The target is a DUF7079 domain-containing protein from Burkholderiaceae.

Target sequence: MLDGLSQNDREFIWEVMSEFFVDTEIDYDFEARRLGNFPREVLQEIFFREVAPVCGPNFLTPVPPIWLGFDAKLVKREINDLLARRKQSVARRLLCEANILFYRFWLRDTWKAVEAALERTLAAQGAKEPR

Starting minibinder sequence: MNHEKAAFEPMMFFYLKQYNRLKAQGDDEKAEEFKKAYDEVERKYNRGEYDDDEAIIDAYLEFVRMIRIVLLQ

All structures and changes in binding described here are computed predictions, with none measured at the bench.

The first mutant makes two changes in the binder's first helix, E4D and Q18L. E4 forms salt bridges with the target's R85 and R92, while Q18 has no lasting contact. The mutant is expected to be a stronger binder, and both changes are kept. The shorter D4 bridges only to R92, and L18 makes no steady contact. Elsewhere, binder Y50 and D53 lose hydrogen bonds, but F14 and F63 now meet target F102, and I67 meets target L101. That hydrophobic packing may explain the gain, though neither change can be credited alone.

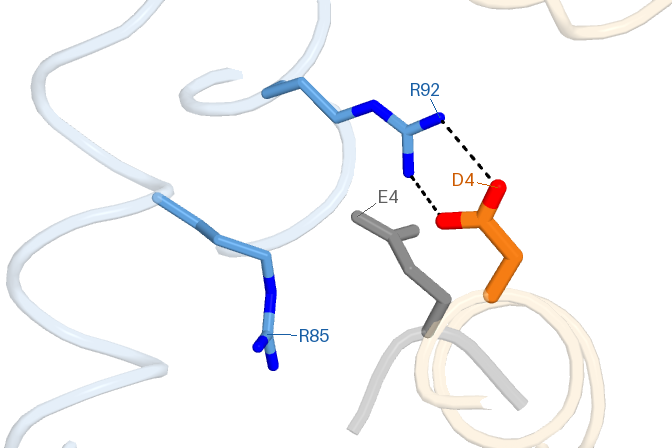
E4D near target R85 and R92, with the old side chain gray, the new one orange and target residues blue. In every panel, a dashed line is a polar contact in that particular model; some don't hold up in repeat predictions, and the text doesn't count them.

F14E puts an acid in place of the first-helix ring that lies against target F102. A much weaker binder is expected than the best design so far. The mutant has no reliable placement on the target, probably because a charge suits this aromatic surface poorly.

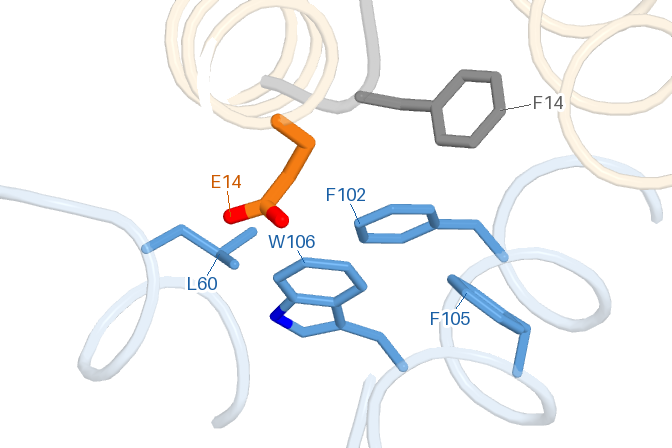
F14E with target L60, F102, F105 and W106.

In the binder's third helix, I56 rests against target A91 and L95. With I56D, the design is expected to bind far more weakly. No dependable complex emerges, which suggests that this nonpolar patch cannot repay the cost of stripping water from an aspartate.

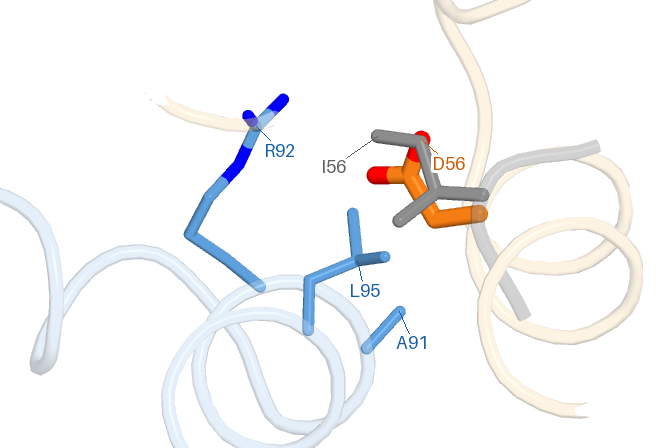
I56D with target A91, R92 and L95.

L71R alters a leucine near the end of the third helix that contacts target F105. The prediction is for a stronger binder, so this becomes the best design so far. R71 only grazes F105. At the binder's other end, N2 gains a backbone hydrogen bond to target R92 and H3 reaches target L95, while D4 loses its salt bridge. Arginine may suit a partly exposed edge, but the local contacts do not explain the gain.

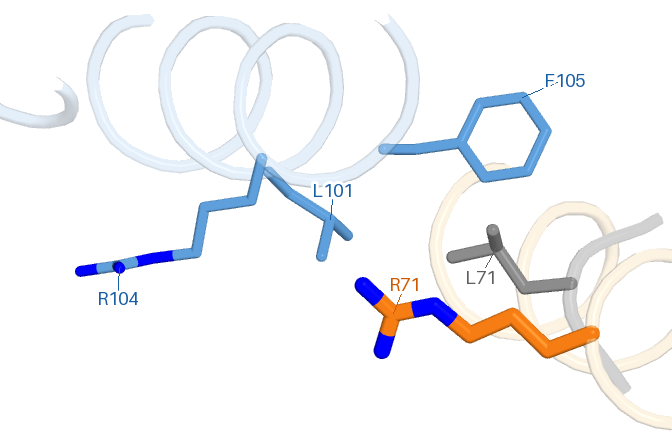
L71R with target L101, R104 and F105.

The next mutant pairs D53F with I67V in the third helix, where D53 touches target A91 and I67 touches target L101. It is expected to be a much weaker binder. Its position on the target is uncertain. A bulky ring at 53 or a shortened side chain at 67 could be responsible, and the two are not separated here.

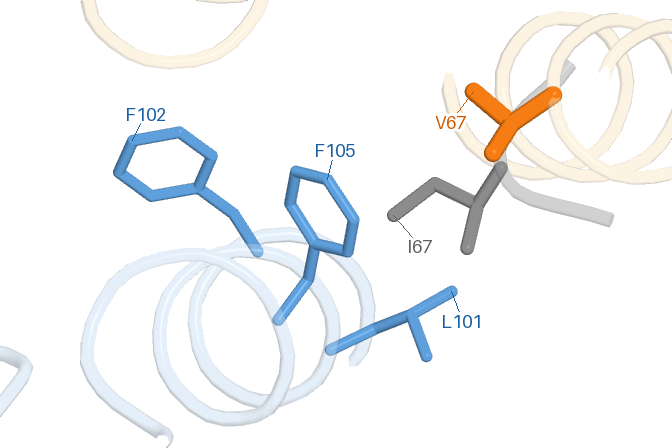
I67V, laid onto the earlier design's pose, with target L101, F102 and F105.

K17R and V64L each enlarge a binder side chain. K17 lies along target W106, and V64 just brushes target L101. Together they are expected to give a far weaker binder. R17 still meets W106, L64 has no stable contact, and the binder shifts. Its N2 and H3 leave target R92, while D4 and A7 gain contacts. Either larger residue might disturb the fit.

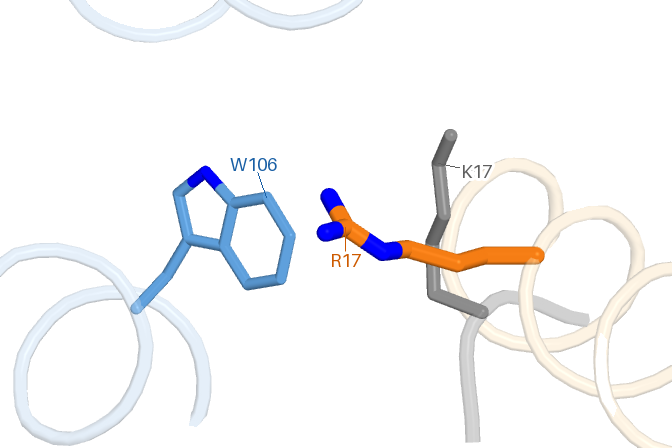
K17R beside target W106.

M1Y and H3Y place two tyrosines at the binder's N-terminus. M1 lightly touches target R92, and H3 sits against target R92 and L95. This mutant is expected to be a weaker binder. Both tyrosines contact R92 and Y3 keeps L95, but binder N2 loses its hydrogen bond. The added bulk may displace the backbone, with neither change singled out.

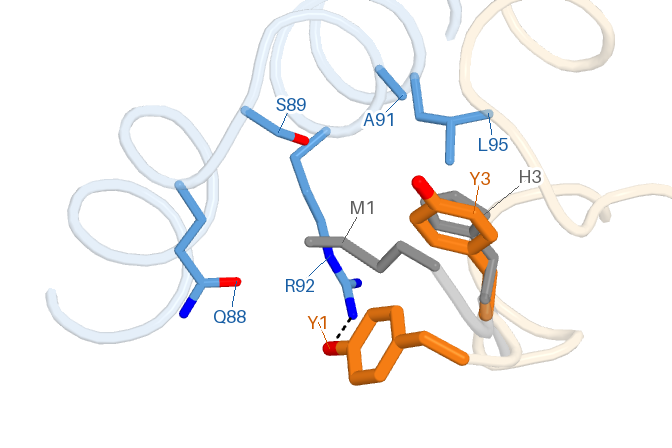
M1Y and H3Y with target Q88, S89, A91, R92 and L95.

I67R introduces a charge where the binder meets target L101. Predicted binding is far weaker than for the best design so far. The mutant finds no convincing docked position, likely because arginine replaces a hydrophobic contact and sits near the target's own R104.

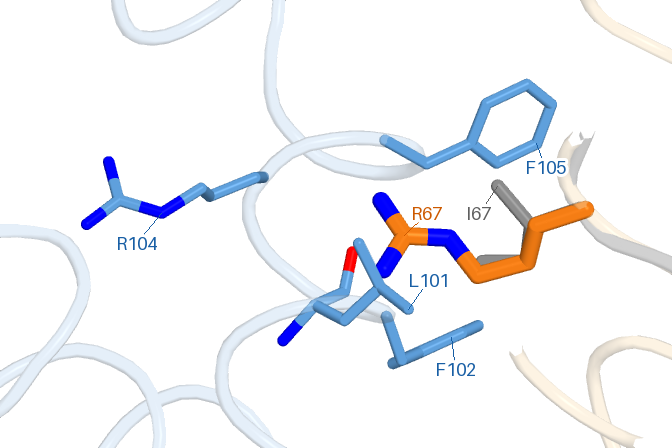
I67R, laid onto the earlier design's pose, with target L101, F102, R104 and F105.

H3F swaps the histidine touching target R92 and L95 for a nonpolar ring. The result is expected to be a much weaker binder. F3 lies against target R85 instead. Binder D4 and A7 gain contacts, but N2 loses its hydrogen bond and F63 leaves target L101. As with the tyrosine mutant, a larger ring here may fit less well than histidine.

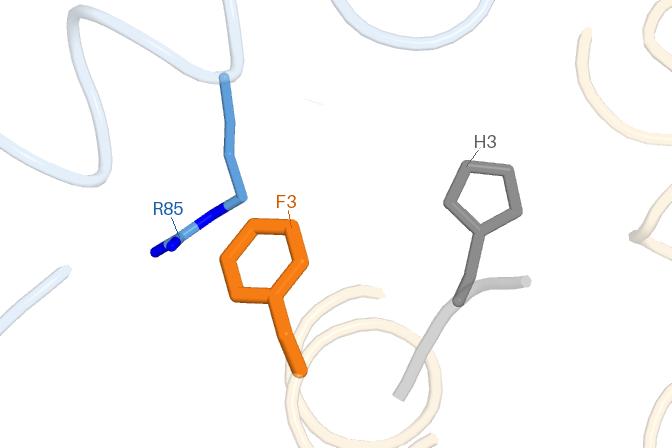
H3F beside target R85, with the old binder laid onto the new pose.

Another mutant combines M1S with Y60H. M1 skims target R92, while Y60, in the third helix, covers target L94, E97 and A98. A far weaker binder is predicted. S1 makes no lasting contact, and binder N2 and H3 leave R92. H60 keeps the tyrosine's partners and adds a hydrogen bond to the backbone of L94. Its smaller, more polar ring may cover the patch less well, but M1S could share the blame.

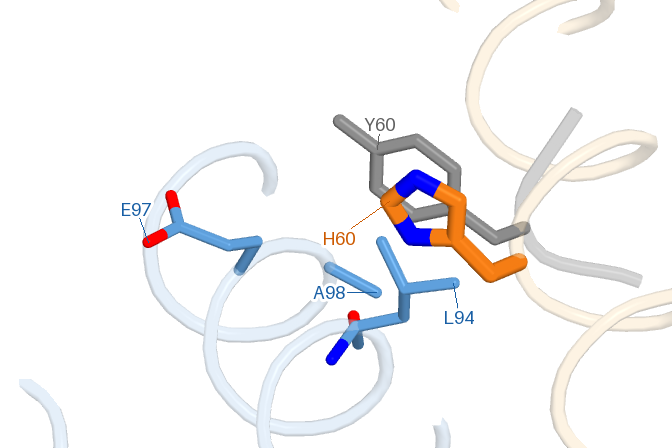
Y60H with target L94, E97 and A98.

M1P changes only the binder's first residue, with its faint contact to target R92. The mutant is expected to bind more weakly. Proline touches R92 just as faintly, so the contacts offer no explanation.

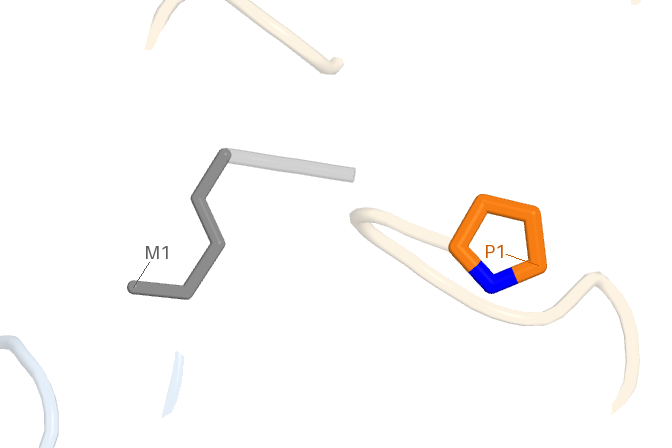
M1P, with the old binder laid onto the new pose and no target residue close enough to draw.

F63, in the third helix, fits against target A98, L101 and F102. F63L is expected to make a much weaker binder. The complex cannot be modelled with confidence. Leucine is still hydrophobic, so the site probably needs the size and flat face of the ring.

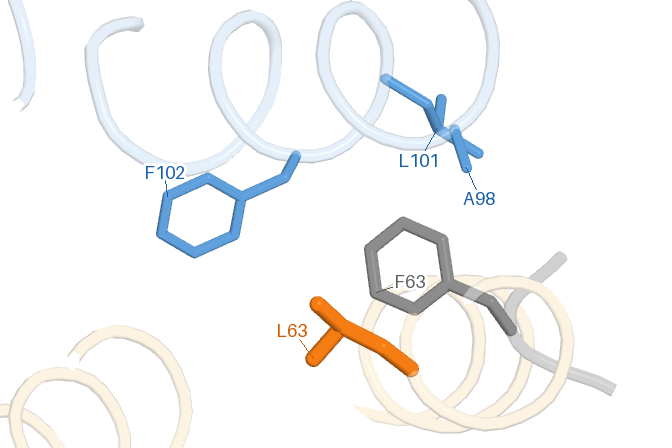
F63L with target A98, L101 and F102.

V70W greatly enlarges a third-helix residue that contacts target F105. Here the expectation is a far weaker binder. W70 still meets F105, and binder L18 now reaches target W106, but at the other end H3 moves from target R92 and L95 to R85. The large ring may alter how the whole binder sits.

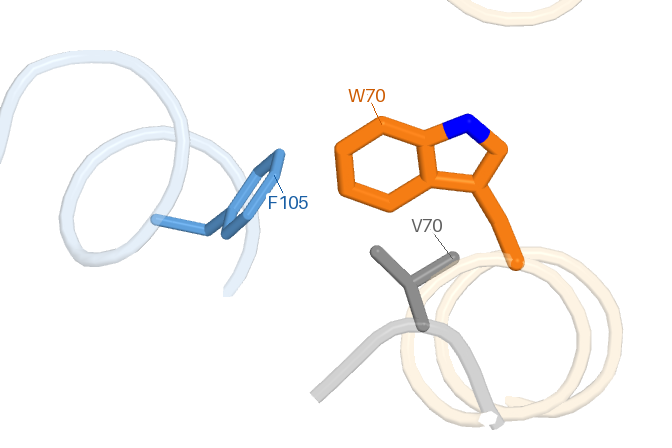
V70W beside target F105.

M1Q replaces the methionine that brushes target R92 with a polar side chain of similar length. This mutant is expected to be a weaker binder than the best design so far. Q1 has no steady partner, and losing so light a contact does little to explain the result.

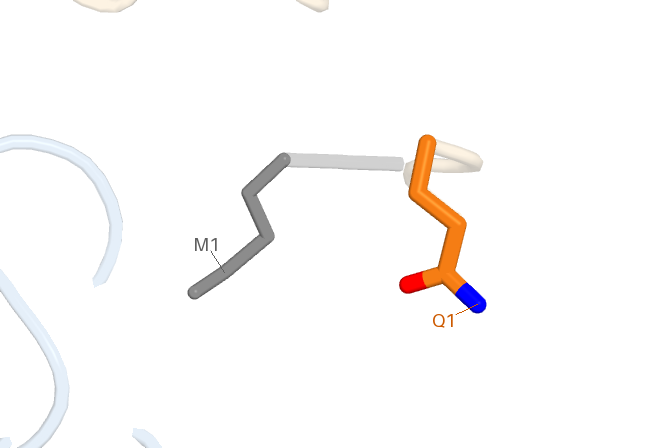
M1Q, with the old binder laid onto the new pose and no target residue near enough to show.

Y60M and F63L together replace two binder rings. Y60 contacts target L94, E97 and A98, and F63 contacts target A98, L101 and F102. The pair is expected to bind much more weakly. No trustworthy arrangement is found. F63L alone has that effect, so this mutant says little about methionine at 60.

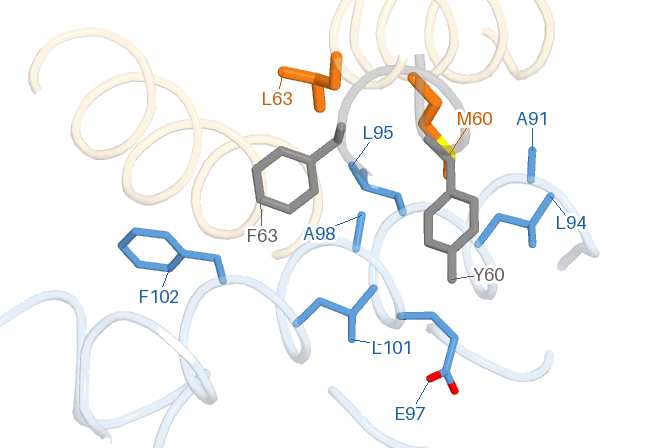
Y60M and F63L with target A91, L94, L95, E97, A98, L101 and F102.

F14W enlarges the binder ring that now touches both target F102 and F105. A much weaker binder is expected. The mutant has no well-defined docking position. Since both glutamate and tryptophan do poorly here, the site seems to require a nonpolar side chain of about phenylalanine's size.

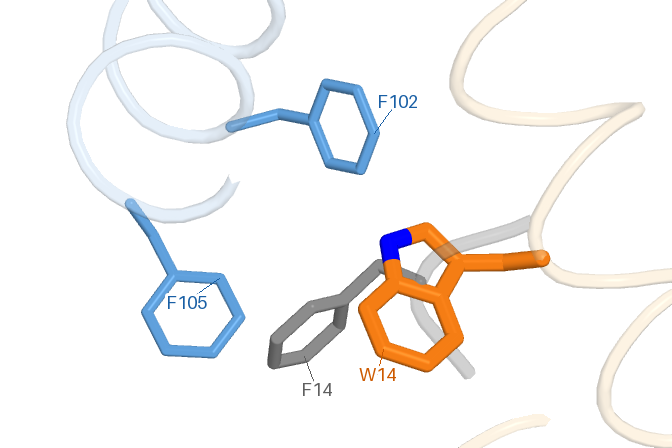
F14W with target F102 and F105.

The neighboring binder residue, F13, nestles among target L60, F102 and W106. With F13D, the design is expected to be a far weaker binder. Its placement becomes unreliable, presumably because a short, charged group leaves this hydrophobic site unfilled.

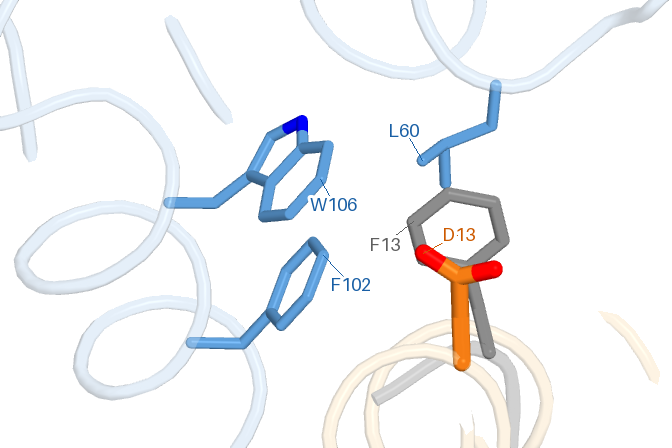
F13D with target L60, F102 and W106.

A7E lengthens a first-helix residue that lightly touches target L95 and N99. The mutant is predicted to be a weaker binder. Yet E7 forms salt bridges with target R85 and R92, rests on L95 and makes a backbone hydrogen bond to N99, while binder N2 and H3 lose their contacts with R92. The new charge pairs may not repay the cost of fitting glutamate beside L95.

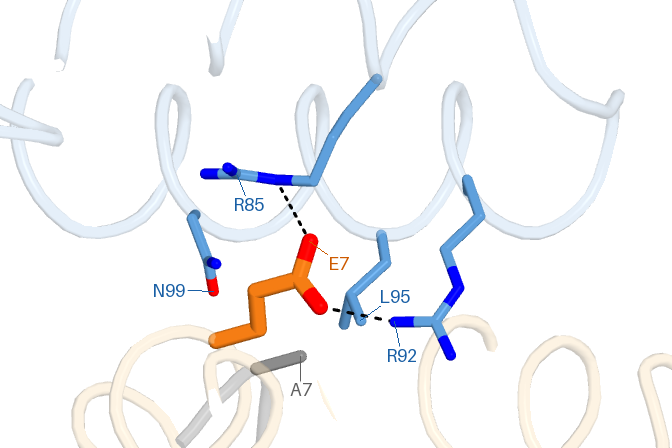
A7E with target R85, R92, L95 and N99.

P10N replaces a proline in the binder's first helix that sits against target N99 and F102. This mutant is expected to be a stronger binder, and the change is kept. N10 retains the F102 contact and forms hydrogen bonds with target N99 and Y103. The binder's N-terminus also moves: N2 and H3 leave target R92, and M1 settles against target V54 and P57, with a backbone hydrogen bond to E78. The amide probably helps by satisfying polar groups beside the hydrophobic patch, and removing proline may relax the helix.

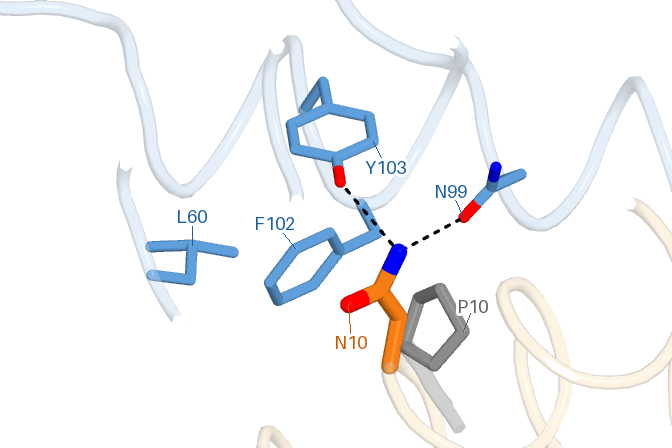
P10N with target L60, N99, F102 and Y103.

The best design overall carries E4D, P10N, Q18L and L71R. It is expected to be a much stronger binder than the starting design, and its interface is modelled with confidence.

Final sequence: MNHDKAAFENMMFFYLKLYNRLKAQGDDEKAEEFKKAYDEVERKYNRGEYDDDEAIIDAYLEFVRMIRIVRLQ

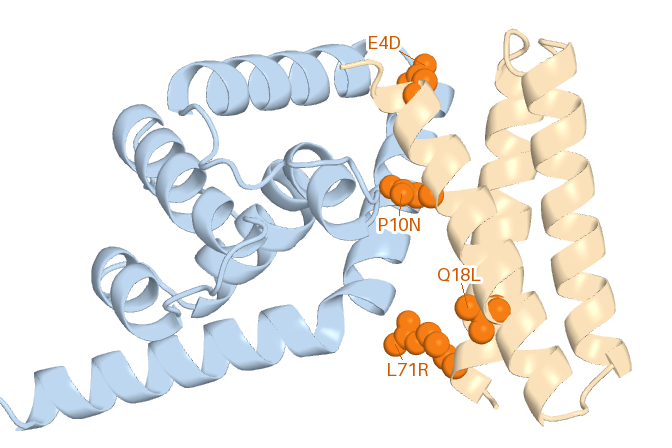
The final complex, with the target pale blue, the binder pale orange and side chains that differ from the start as orange spheres.

The predictions favor a binder whose first and third helices cover the target's hydrophobic surface from A91 to W106 with closely fitted side chains. Binder F13, F14 and F63 supply phenylalanine rings around target F102. I56 provides a nonpolar contact with target A91 and L95, and the small V70 meets target F105. Isoleucine is preferred to arginine at 67. Binder Y60 over target A98 and K17 along target W106 also seem worth keeping, though they are changed only in pairs.

Polar residues are favored at the margins: asparagine at binder position 10 for target N99 and Y103, aspartate at 4 facing target R85 and R92, and arginine at 71. At the binder's N-terminus, M1, H3 and A7 fare better than the replacements tried. The predictions argue against charges at 13, 14, 56 and 67, tryptophan at 14 or 70, and leucine in place of the ring at 63. Extra salt bridges, like those of A7E, do not by themselves bring stronger predicted binding.